# Reading a nanobody interface on YoeB, one substitution at a time

The target is the mRNA interferase YoeB, from bacteria.

Target sequence: MTVVVYVHYTSDFRRAYRKLPRNIQDAVDKKDKLFRGNPHHPGLKTHKLHKPLKGLWSFWVTRDYRVLFEFIKDGAVFYDVGTHDIYS

Starting nanobody, the first template: QVQLVESGGGPVEAGGSLRLSCAASGRTDGIYAMAWFRQAPGKEREFLSVLIREVPGASIADSVKGRFTMSRDPAKITVYLQMNGLKPEDTAVYYCAAGSTRRLRLLTSEKGYDDWGQGTQVTVSS

Co-folded model of the target and the binder:
Amino acid sequence: MTVVVYVHYTSDFRRAYRKLPRNIQDAVDKKDKLFRGNPHHPGLKTHKLHKPLKGLWSFWVTRDYRVLFEFIKDGAVFYDVGTHDIYS
Amino acid sequence: QVQLVESGGGPVEAGGSLRLSCAASGRTDGIYAMAWFRQAPGKEREFLSVLIREVPGASIADSVKGRFTMSRDPAKITVYLQMNGLKPEDTAVYYCAAGSTRRLRLLTSEKGYDDWGQGTQVTVSS
């Protein structure tokens, strides 16, 4: 899947996003645009999470911040955003 | 504070099925994950399954994959463990747990959970 047509943002994601520093919010916005064009763009370092979190994925916002998401038909669901220690 | 109440355990014959329920009450808005564990006599607690808030699918331990499924009631803070094809080695006390940590690595460990139910006994006879 090279183009993401639809992204759904869960309430957890929206809440976490609102708490981010403004510069990190800006980075999320930029990475969201990259993701929609190519979810496997090298700058995202998109990777699948290991068991037991079957079906869950992560991509880099910055060195320290990650988005937790899942692919769906023609799109994705963004579940959460936070520091990488949370998701590794 | 979250209070967890398990139900649905009991004696069952090998090959049978049981559905466990866990109802959460109290300060439930902080719950990030709910999980099932079990503990057989003389053994450590074993992770079985976890549901992460807003993620629709449960993650299931390999040891019970294909036989156990975990689900939640979309209207309530209640999770279920459907156990099919039960074997004598499934005999254990089954625990529900709730945690607020977002540290995904901890979600398969007891350390990831702040609140625990009293446990419900499942006894599988041969």

Residues are numbered sequentially along each chain as shown, not by an antibody scheme. The structures and outcomes below are all computed, not measured: each reported effect rests on how a structure prediction model scores the interface.

## CDR2 beside the target's Asp12 and Pro52

The short version for p.Arg53Lys + p.Ser59Asp: likely worse binding than the template, which stays as it is. In the template, Arg53 in CDR2 forms a salt bridge with the target's Asp12, although the target's Arg15, of like charge, is close by. Ser59, further along CDR2, hydrogen-bonds to the backbone of the target's Pro52 and rests against Pro52 and Leu53. The model can't place the mutant with confidence, so its new contacts can't be read. Lysine keeps the positive charge at 53, so the old contacts alone don't explain the drop.

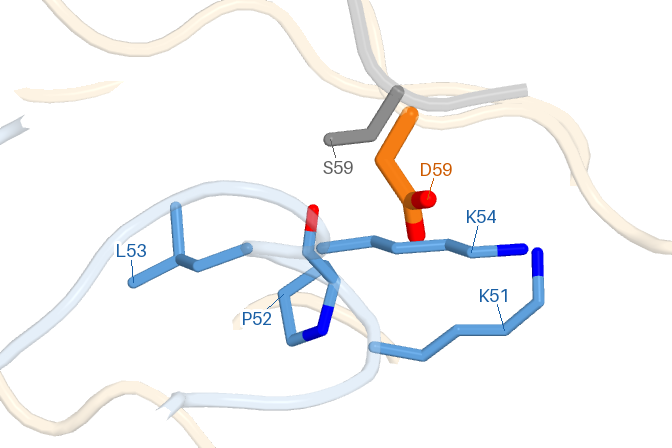
Close-up of p.Ser59Asp, with the old side chain in gray, the new one in orange and the target's Lys51, Pro52, Leu53 and Lys54 in blue. In every panel, a dashed line is a polar contact in that particular model; the description keeps to bonds found in a majority of the models.

After p.Arg53Pro + p.Ser59Leu + p.Arg103Ala, the predicted affinity for the target is lower, and the template is kept. The first two positions are the ones just described. Arg103, in CDR3, has only a marginal contact with the target's Ile86. Here too the model settles on no reliable placement. One plausible contributor is charge, since proline has none to offer Asp12, but three substitutions arrive together and none can be singled out.

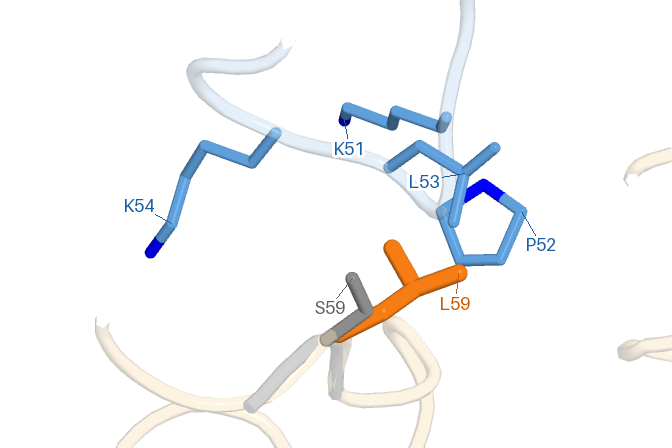
Close-up of p.Ser59Leu, laid onto the earlier design's pose, near the target's Lys51, Pro52, Leu53 and Lys54.

## The Asp80 and Tyr79 strand

p.Ile52Val + p.Arg102Ile leaves the binder a weaker one, by prediction, and the template doesn't change. Ile52 in CDR2 only grazes the target's Leu53 and Leu56. Arg102 in CDR3 does more, forming a salt bridge with the target's Asp80. The mutant's placement is too uncertain to show what replaces these contacts. The likelier cause is at 102, because isoleucine carries no charge to pair with Asp80, though the pair was not tested apart.

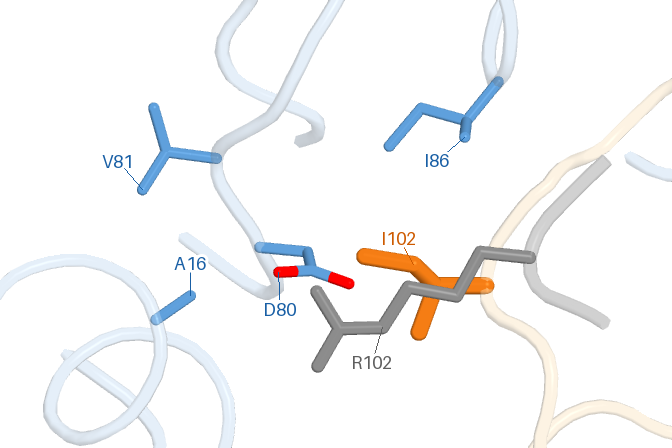
Close-up of p.Arg102Ile near the target's Ala16, Asp80, Val81 and Ile86.

p.Tyr32Lys + p.Val55Ile + p.Pro56Trp: a worse binder, according to the model, so the template carries on. Tyr32 in CDR1 makes slight contact with the target's Leu68 and Asp80, while Val55 and Pro56, neighbors in CDR2, both lie against the target's Tyr79. The changes bring in a positive charge, a slightly larger nonpolar chain and a bulky aromatic ring, in that order. With no dependable pose for the mutant, the contacts don't show which of them does the harm.

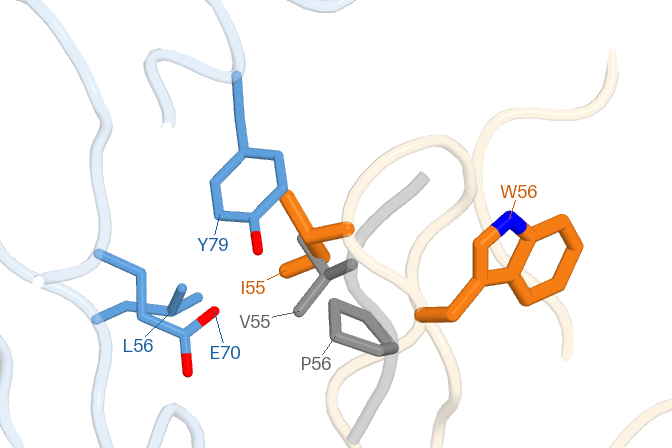
Close-up of p.Val55Ile and p.Pro56Trp, laid onto the earlier design's pose, near the target's Leu56, Glu70 and Tyr79.

The short version for p.Tyr32Trp + p.Pro56Lys + p.Arg105Leu: likely worse binding, with the template unchanged. Tyr32 and Pro56 have the roles just given, and Arg105 in CDR3 brushes the target's Ser88. The model again offers no trustworthy arrangement. Lysine may suit position 56 poorly, since it puts a charge where nonpolar proline met the ring of Tyr79. That is only an inference, and the other two changes could matter as much.

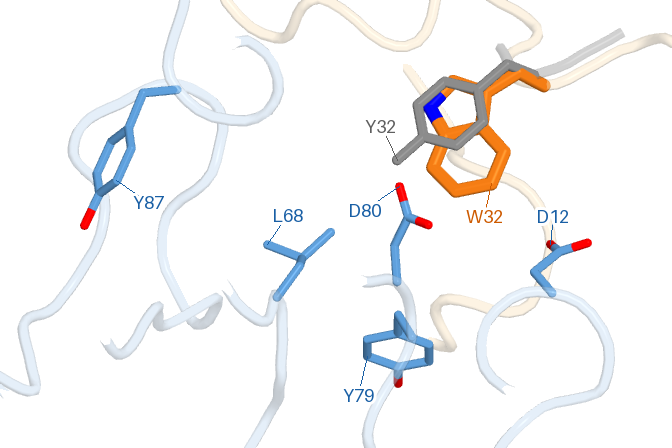
Close-up of p.Tyr32Trp near the target's Asp12, Leu68, Tyr79, Asp80 and Tyr87.

## The tip of CDR2 and the middle of CDR3

After p.Glu54Tyr + p.Pro56Met, the affinity for the target is predicted to be lower, and the template stands. Glu54, at the CDR2 tip, is busy: it hydrogen-bonds to the target's Thr10 and to the backbone of Ser11 and Asp12, and sits snugly against all three. Its one awkward feature is a negative charge close to that of Asp12. Tyrosine removes both the charge and the carboxylate, while methionine replaces the proline at Tyr79. The mutant's pose is unreliable, so the contacts don't say which change costs more.

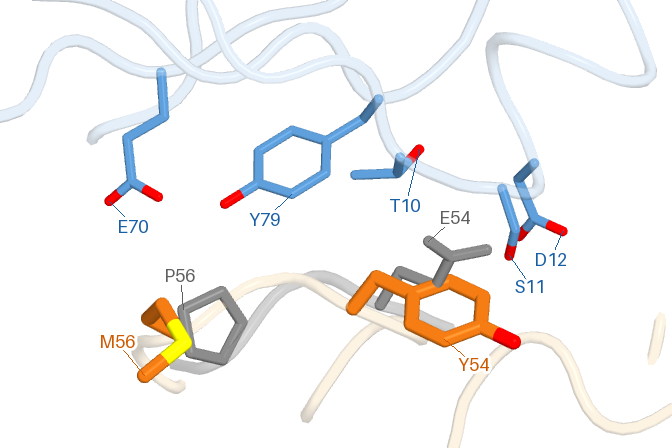
Close-up of p.Glu54Tyr and p.Pro56Met near the target's Thr10, Ser11, Asp12, Glu70 and Tyr79.

p.Arg53Trp + p.Leu104Phe leaves the binder weaker in the model's estimate, and the template is retained. Arg53 holds the salt bridge with the target's Asp12. Leu104, in CDR3, nestles among the target's Leu53, Leu68 and Tyr87, and its backbone hydrogen-bonds with the backbone of Ile86. The new interface can't be resolved with confidence. Tryptophan has no charge for Asp12, which may be part of the loss; whether phenylalanine at 104 helps or hurts stays open.

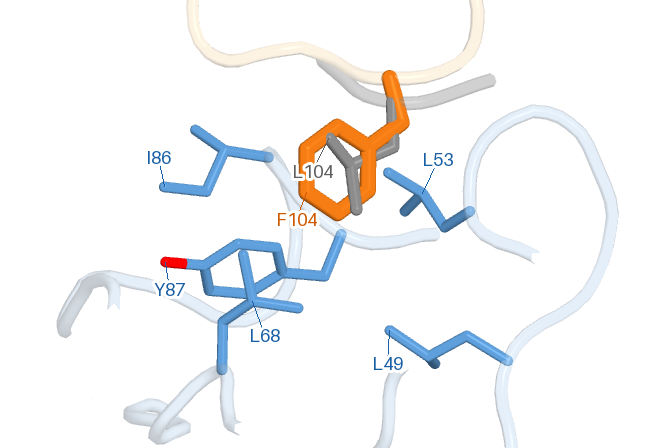
Close-up of p.Leu104Phe near the target's Leu49, Leu53, Leu68, Ile86 and Tyr87.

p.Val55Ile + p.Ser59Arg + p.Arg105Leu: a better binder, by prediction, and the new template. Ile55 keeps Val55's contact with the target's Tyr79 and adds Leu56. Arg59 gives up Ser59's contacts with Pro52 and Leu53, but hydrogen-bonds to the backbone of Lys54 and lies along Leu56. Leu105 now meets Pro52, Tyr87 and Ser88, where Arg105 had only a glancing touch. Elsewhere, the binder's Phe47 loses Pro52, and its Lys65 is no longer near Lys54, a like charge. The gain probably owes something to added nonpolar contact, but it belongs to the three together.

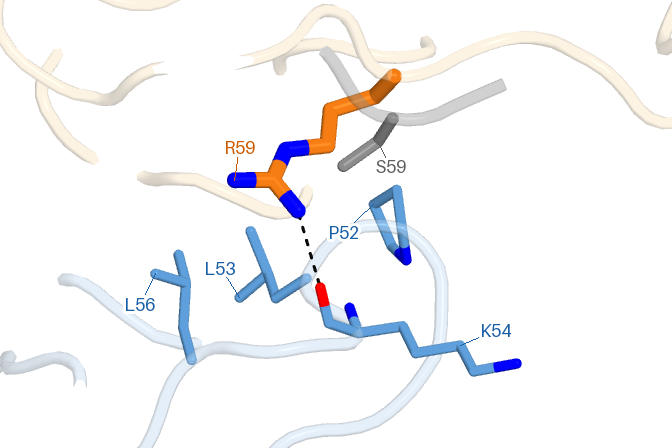
Close-up of p.Ser59Arg near the target's Pro52, Leu53, Lys54 and Leu56.

## CDR1 and CDR2 around Asp12, Leu56 and Tyr79

The short version for p.Tyr32Phe + p.Glu54Asp + p.Pro56Gly: likely much worse binding, so the template is not replaced. Two of these look gentle on paper. Phenylalanine lacks only tyrosine's hydroxyl, at a position lightly touching the target's Asp12 and Asp80, and aspartate keeps glutamate's charge on a shorter chain. Glycine, however, has no side chain to set against Tyr79, which may contribute. The model finds no secure pose, and the three effects can't be separated.

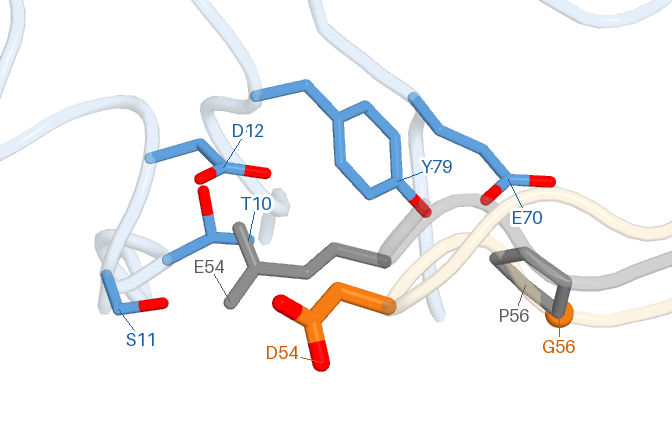
Close-up of p.Glu54Asp and p.Pro56Gly near the target's Thr10, Ser11, Asp12, Glu70 and Tyr79.

After p.Tyr32Met + p.Arg53Trp + p.Ile55Ala, the predicted affinity for the target is far lower, and the template remains. Tyr32 has its light contacts with the target's Asp12 and Asp80, Arg53 its salt bridge with Asp12, and Ile55 its nonpolar contacts with Leu56 and Tyr79. None of these can be traced in the mutant, whose placement is in doubt. A likely reason is that the set gives up both the charge facing Asp12 and much of the nonpolar bulk at 55.

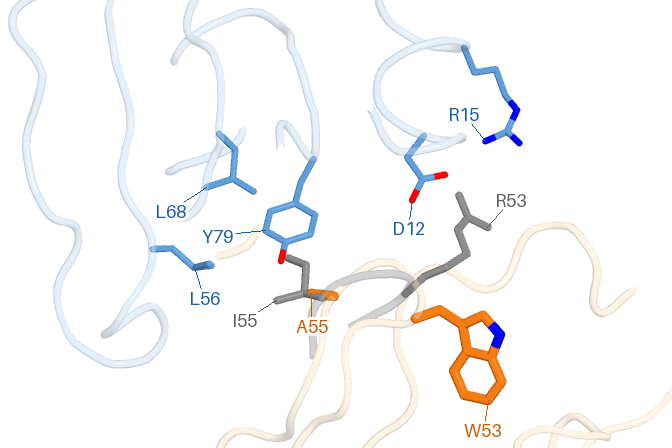
Close-up of p.Arg53Trp and p.Ile55Ala, laid onto the earlier design's pose, near the target's Asp12, Arg15, Leu56, Leu68 and Tyr79.

p.Ile55Leu + p.Thr108Asp leaves the binder a weaker one, the model suggests, and the template holds. This time the pose is clear. Leu55 touches the same target residues as Ile55, Leu56 and Tyr79. Asp108, in CDR3, still lies against Pro52 as Thr108 did, and Arg59 even gains contact with Pro52. Nothing in these contacts explains the decline, a useful reminder that a similar contact list doesn't guarantee a similar prediction.

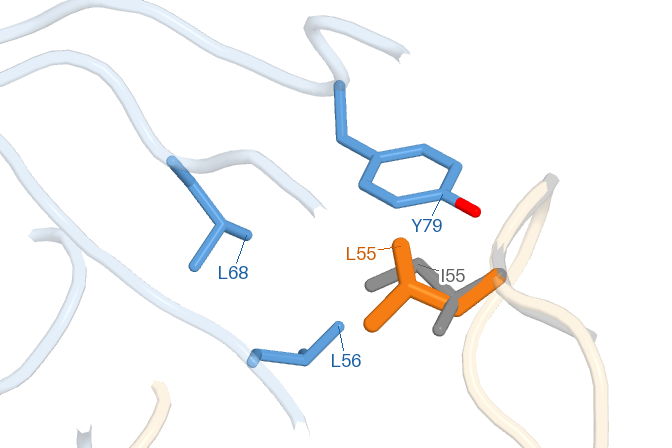
Close-up of p.Ile55Leu near the target's Leu56, Leu68 and Tyr79.

## Position 104 in CDR3 and position 54 in CDR2

p.Glu54Tyr + p.Leu104Tyr: a better binder, as modelled, and it becomes the template. Tyr54 stays against the target's Thr10, Ser11 and Asp12, losing Glu54's hydrogen bonds along with its like charge near Asp12. Tyr104 keeps the backbone hydrogen bond with Ile86 and the contacts with Leu53 and Leu68. It exchanges Tyr87 for Ile86 and Asp80, and adds a hydrogen bond to Asp80. Tyr32 also settles against Asp12. Tyrosine plausibly suits 104 because it pairs a large ring with a polar hydroxyl, though the credit is shared with position 54.

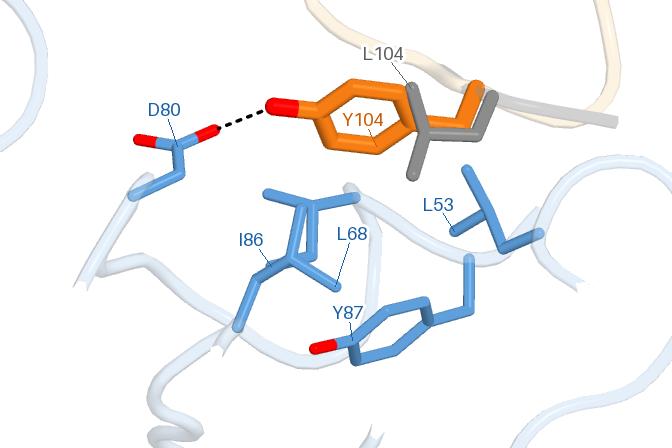
Close-up of p.Leu104Tyr near the target's Leu53, Leu68, Asp80, Ile86 and Tyr87.

The short version for p.Pro56Thr + p.Tyr104Asn: likely much worse binding, and the template stays put. Pro56 lies against the target's Tyr79, and Tyr104 has the contacts just described. The mutant gives no interface worth reading in detail. Asparagine is smaller and has no ring, so it probably offers less to Leu53, Leu68 and Ile86. Threonine at 56 may also play a part.

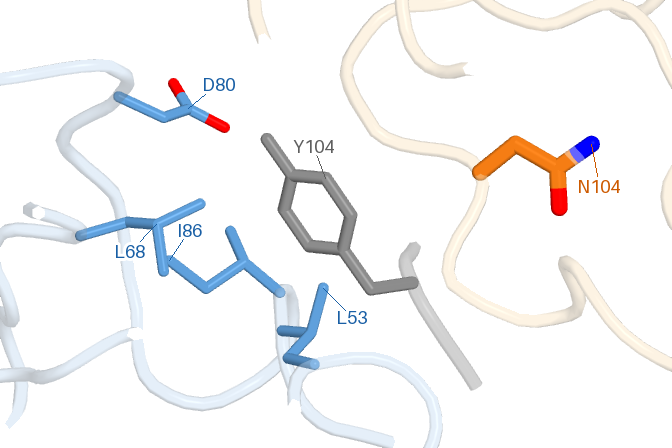
Close-up of p.Tyr104Asn, laid onto the earlier design's pose, near the target's Leu53, Leu68, Asp80 and Ile86.

After p.Tyr54Asn + p.Arg102Met, the affinity for the target is, by prediction, far lower; the template is unchanged. Tyr54 covers the target's Thr10, Ser11 and Asp12. Arg102 forms its salt bridge with Asp80, lies against that residue and hydrogen-bonds to the backbone of Val81. The mutant can't be positioned reliably. Methionine is uncharged and can't form the salt bridge, which is a probable factor, but asparagine at 54 changes at the same time.

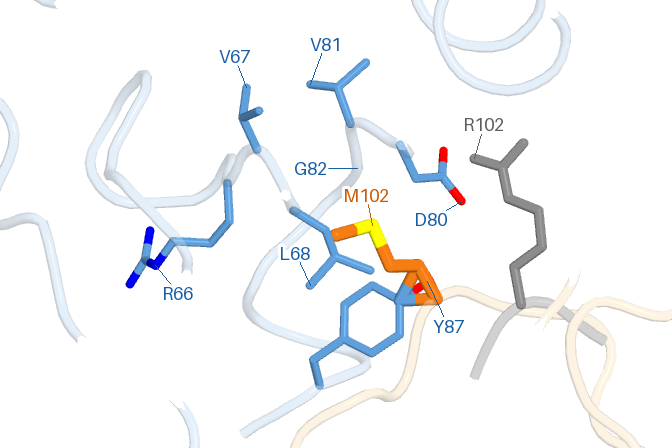
Close-up of p.Arg102Met near the target's Arg66, Val67, Leu68, Asp80, Val81, Gly82 and Tyr87.

p.Val50Ile + p.Tyr54Glu leaves the binder a stronger one, in the model's view, and this mutant becomes the template. Position 50, in CDR2, has no steady contact with the target before or after. Glu54 hydrogen-bonds to the target's Thr10 and Ser11 and to the backbone of Ser11 and Asp12, and still lies against all three residues. Its negative charge is once more close to Asp12. The hydrogen bonds probably outweigh that repulsion, yet a share for Ile50 can't be ruled out.

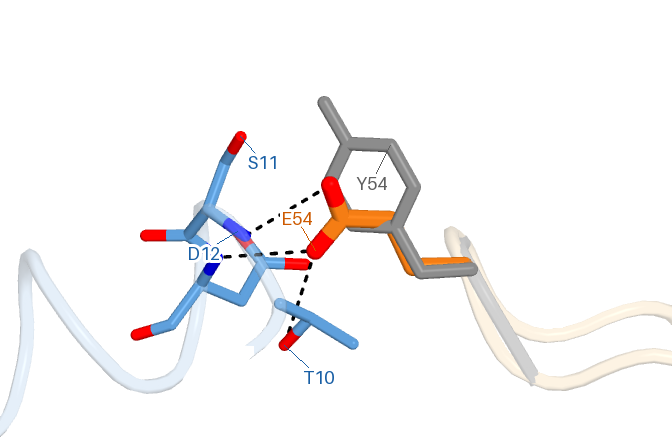
Close-up of p.Tyr54Glu near the target's Thr10, Ser11 and Asp12.

## Arg53, Leu105 and the CDR3 arginines

p.Arg53Asn + p.Leu105Phe: a worse binder, the model indicates, so the template is kept. The pose is readable. Asn53 has a hydrogen bond to the target's Asp12 in place of Arg53's salt bridge, and Glu54 loses its hydrogen bond to the side chain of Ser11. Phe105 touches the same residues as Leu105: Pro52, Tyr87 and Ser88. A neutral asparagine is probably a poorer partner for Asp12 than a charged arginine, though the phenylalanine may matter too.

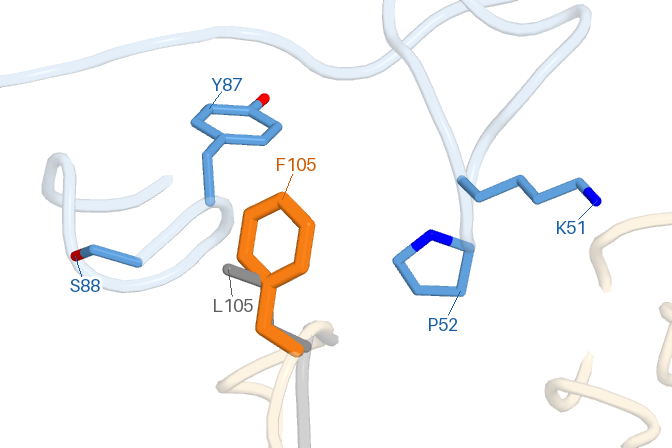
Close-up of p.Leu105Phe near the target's Lys51, Pro52, Tyr87 and Ser88.

The short version for p.Arg102Ser + p.Arg103Leu: likely much worse binding, with the template left in place. Arg102 holds the salt bridge with the target's Asp80, while Arg103 only skims Asp85 and Ile86. The model can't dock this mutant convincingly. Serine is short and uncharged, so losing the pairing with Asp80 is the likelier cause, but position 103 isn't cleared.

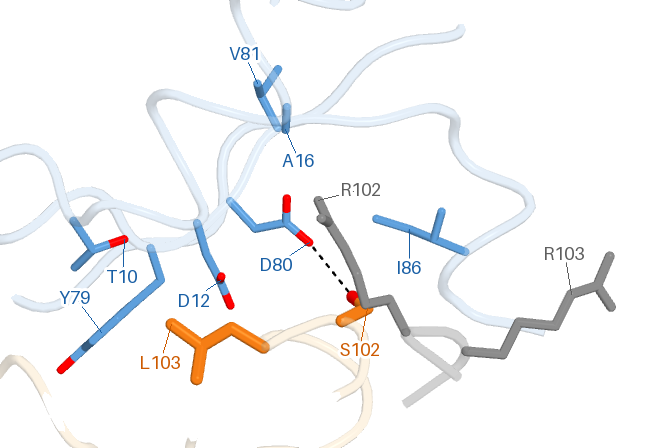
Close-up of p.Arg102Ser and p.Arg103Leu near the target's Thr10, Asp12, Ala16, Tyr79, Asp80, Val81 and Ile86.

## What this target wants from a binder

The overall best is the mutant that brought in p.Val50Ile + p.Tyr54Glu. Compared with the starting nanobody it carries p.Val50Ile + p.Val55Ile + p.Ser59Arg + p.Leu104Tyr + p.Arg105Leu, with Glu54 back in place, and it is predicted to bind far better.

Final design: QVQLVESGGGPVEAGGSLRLSCAASGRTDGIYAMAWFRQAPGKEREFLSILIREIPGARIADSVKGRFTMSRDPAKITVYLQMNGLKPEDTAVYYCAAGSTRRYLLLTSEKGYDDWGQGTQVTVSS

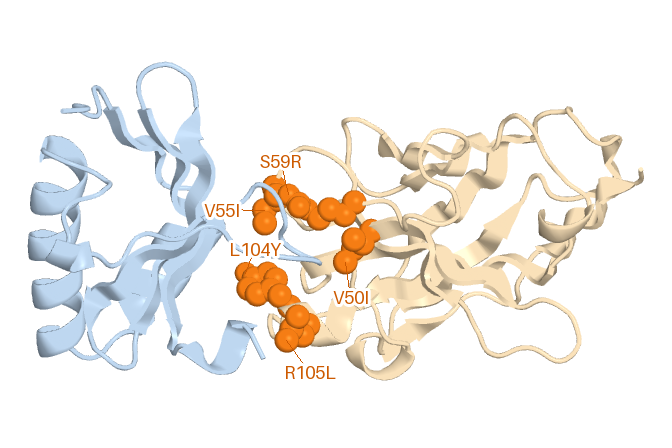
The whole final complex, with the target in pale blue, the binder in pale orange and the side chains that differ from the start as orange spheres.

The predictions favor positive charge facing the target's acidic residues: Arg53 for Asp12 and Arg102 for Asp80. Every replacement at either position sits in a weaker mutant, including lysine at 53, so charge alone may not be enough there. Position 54 favors a side chain that engages Thr10, Ser11 and Asp12. Glutamate appears in the best design and tyrosine is workable in one context, whereas aspartate and asparagine appear only in much weaker mutants.

Around Leu56 and Tyr79, the predictions favor isoleucine at 55 and proline at 56; five different replacements for that proline all fall in losing mutants. Arginine at 59 and leucine at 105 arrive in a winning set. At 104, tyrosine fits a site that is nonpolar but bordered by Asp80, while phenylalanine and asparagine both appear in losing mutants. Tyr32 is best left alone, as none of its four replacements is in a mutant that improves.

What to avoid, then, is uncharged residues at 53 or 102, a small polar one at 104, and casual changes at 56. These lessons remain provisional, because every mutant combined at least two substitutions and no single effect was ever isolated.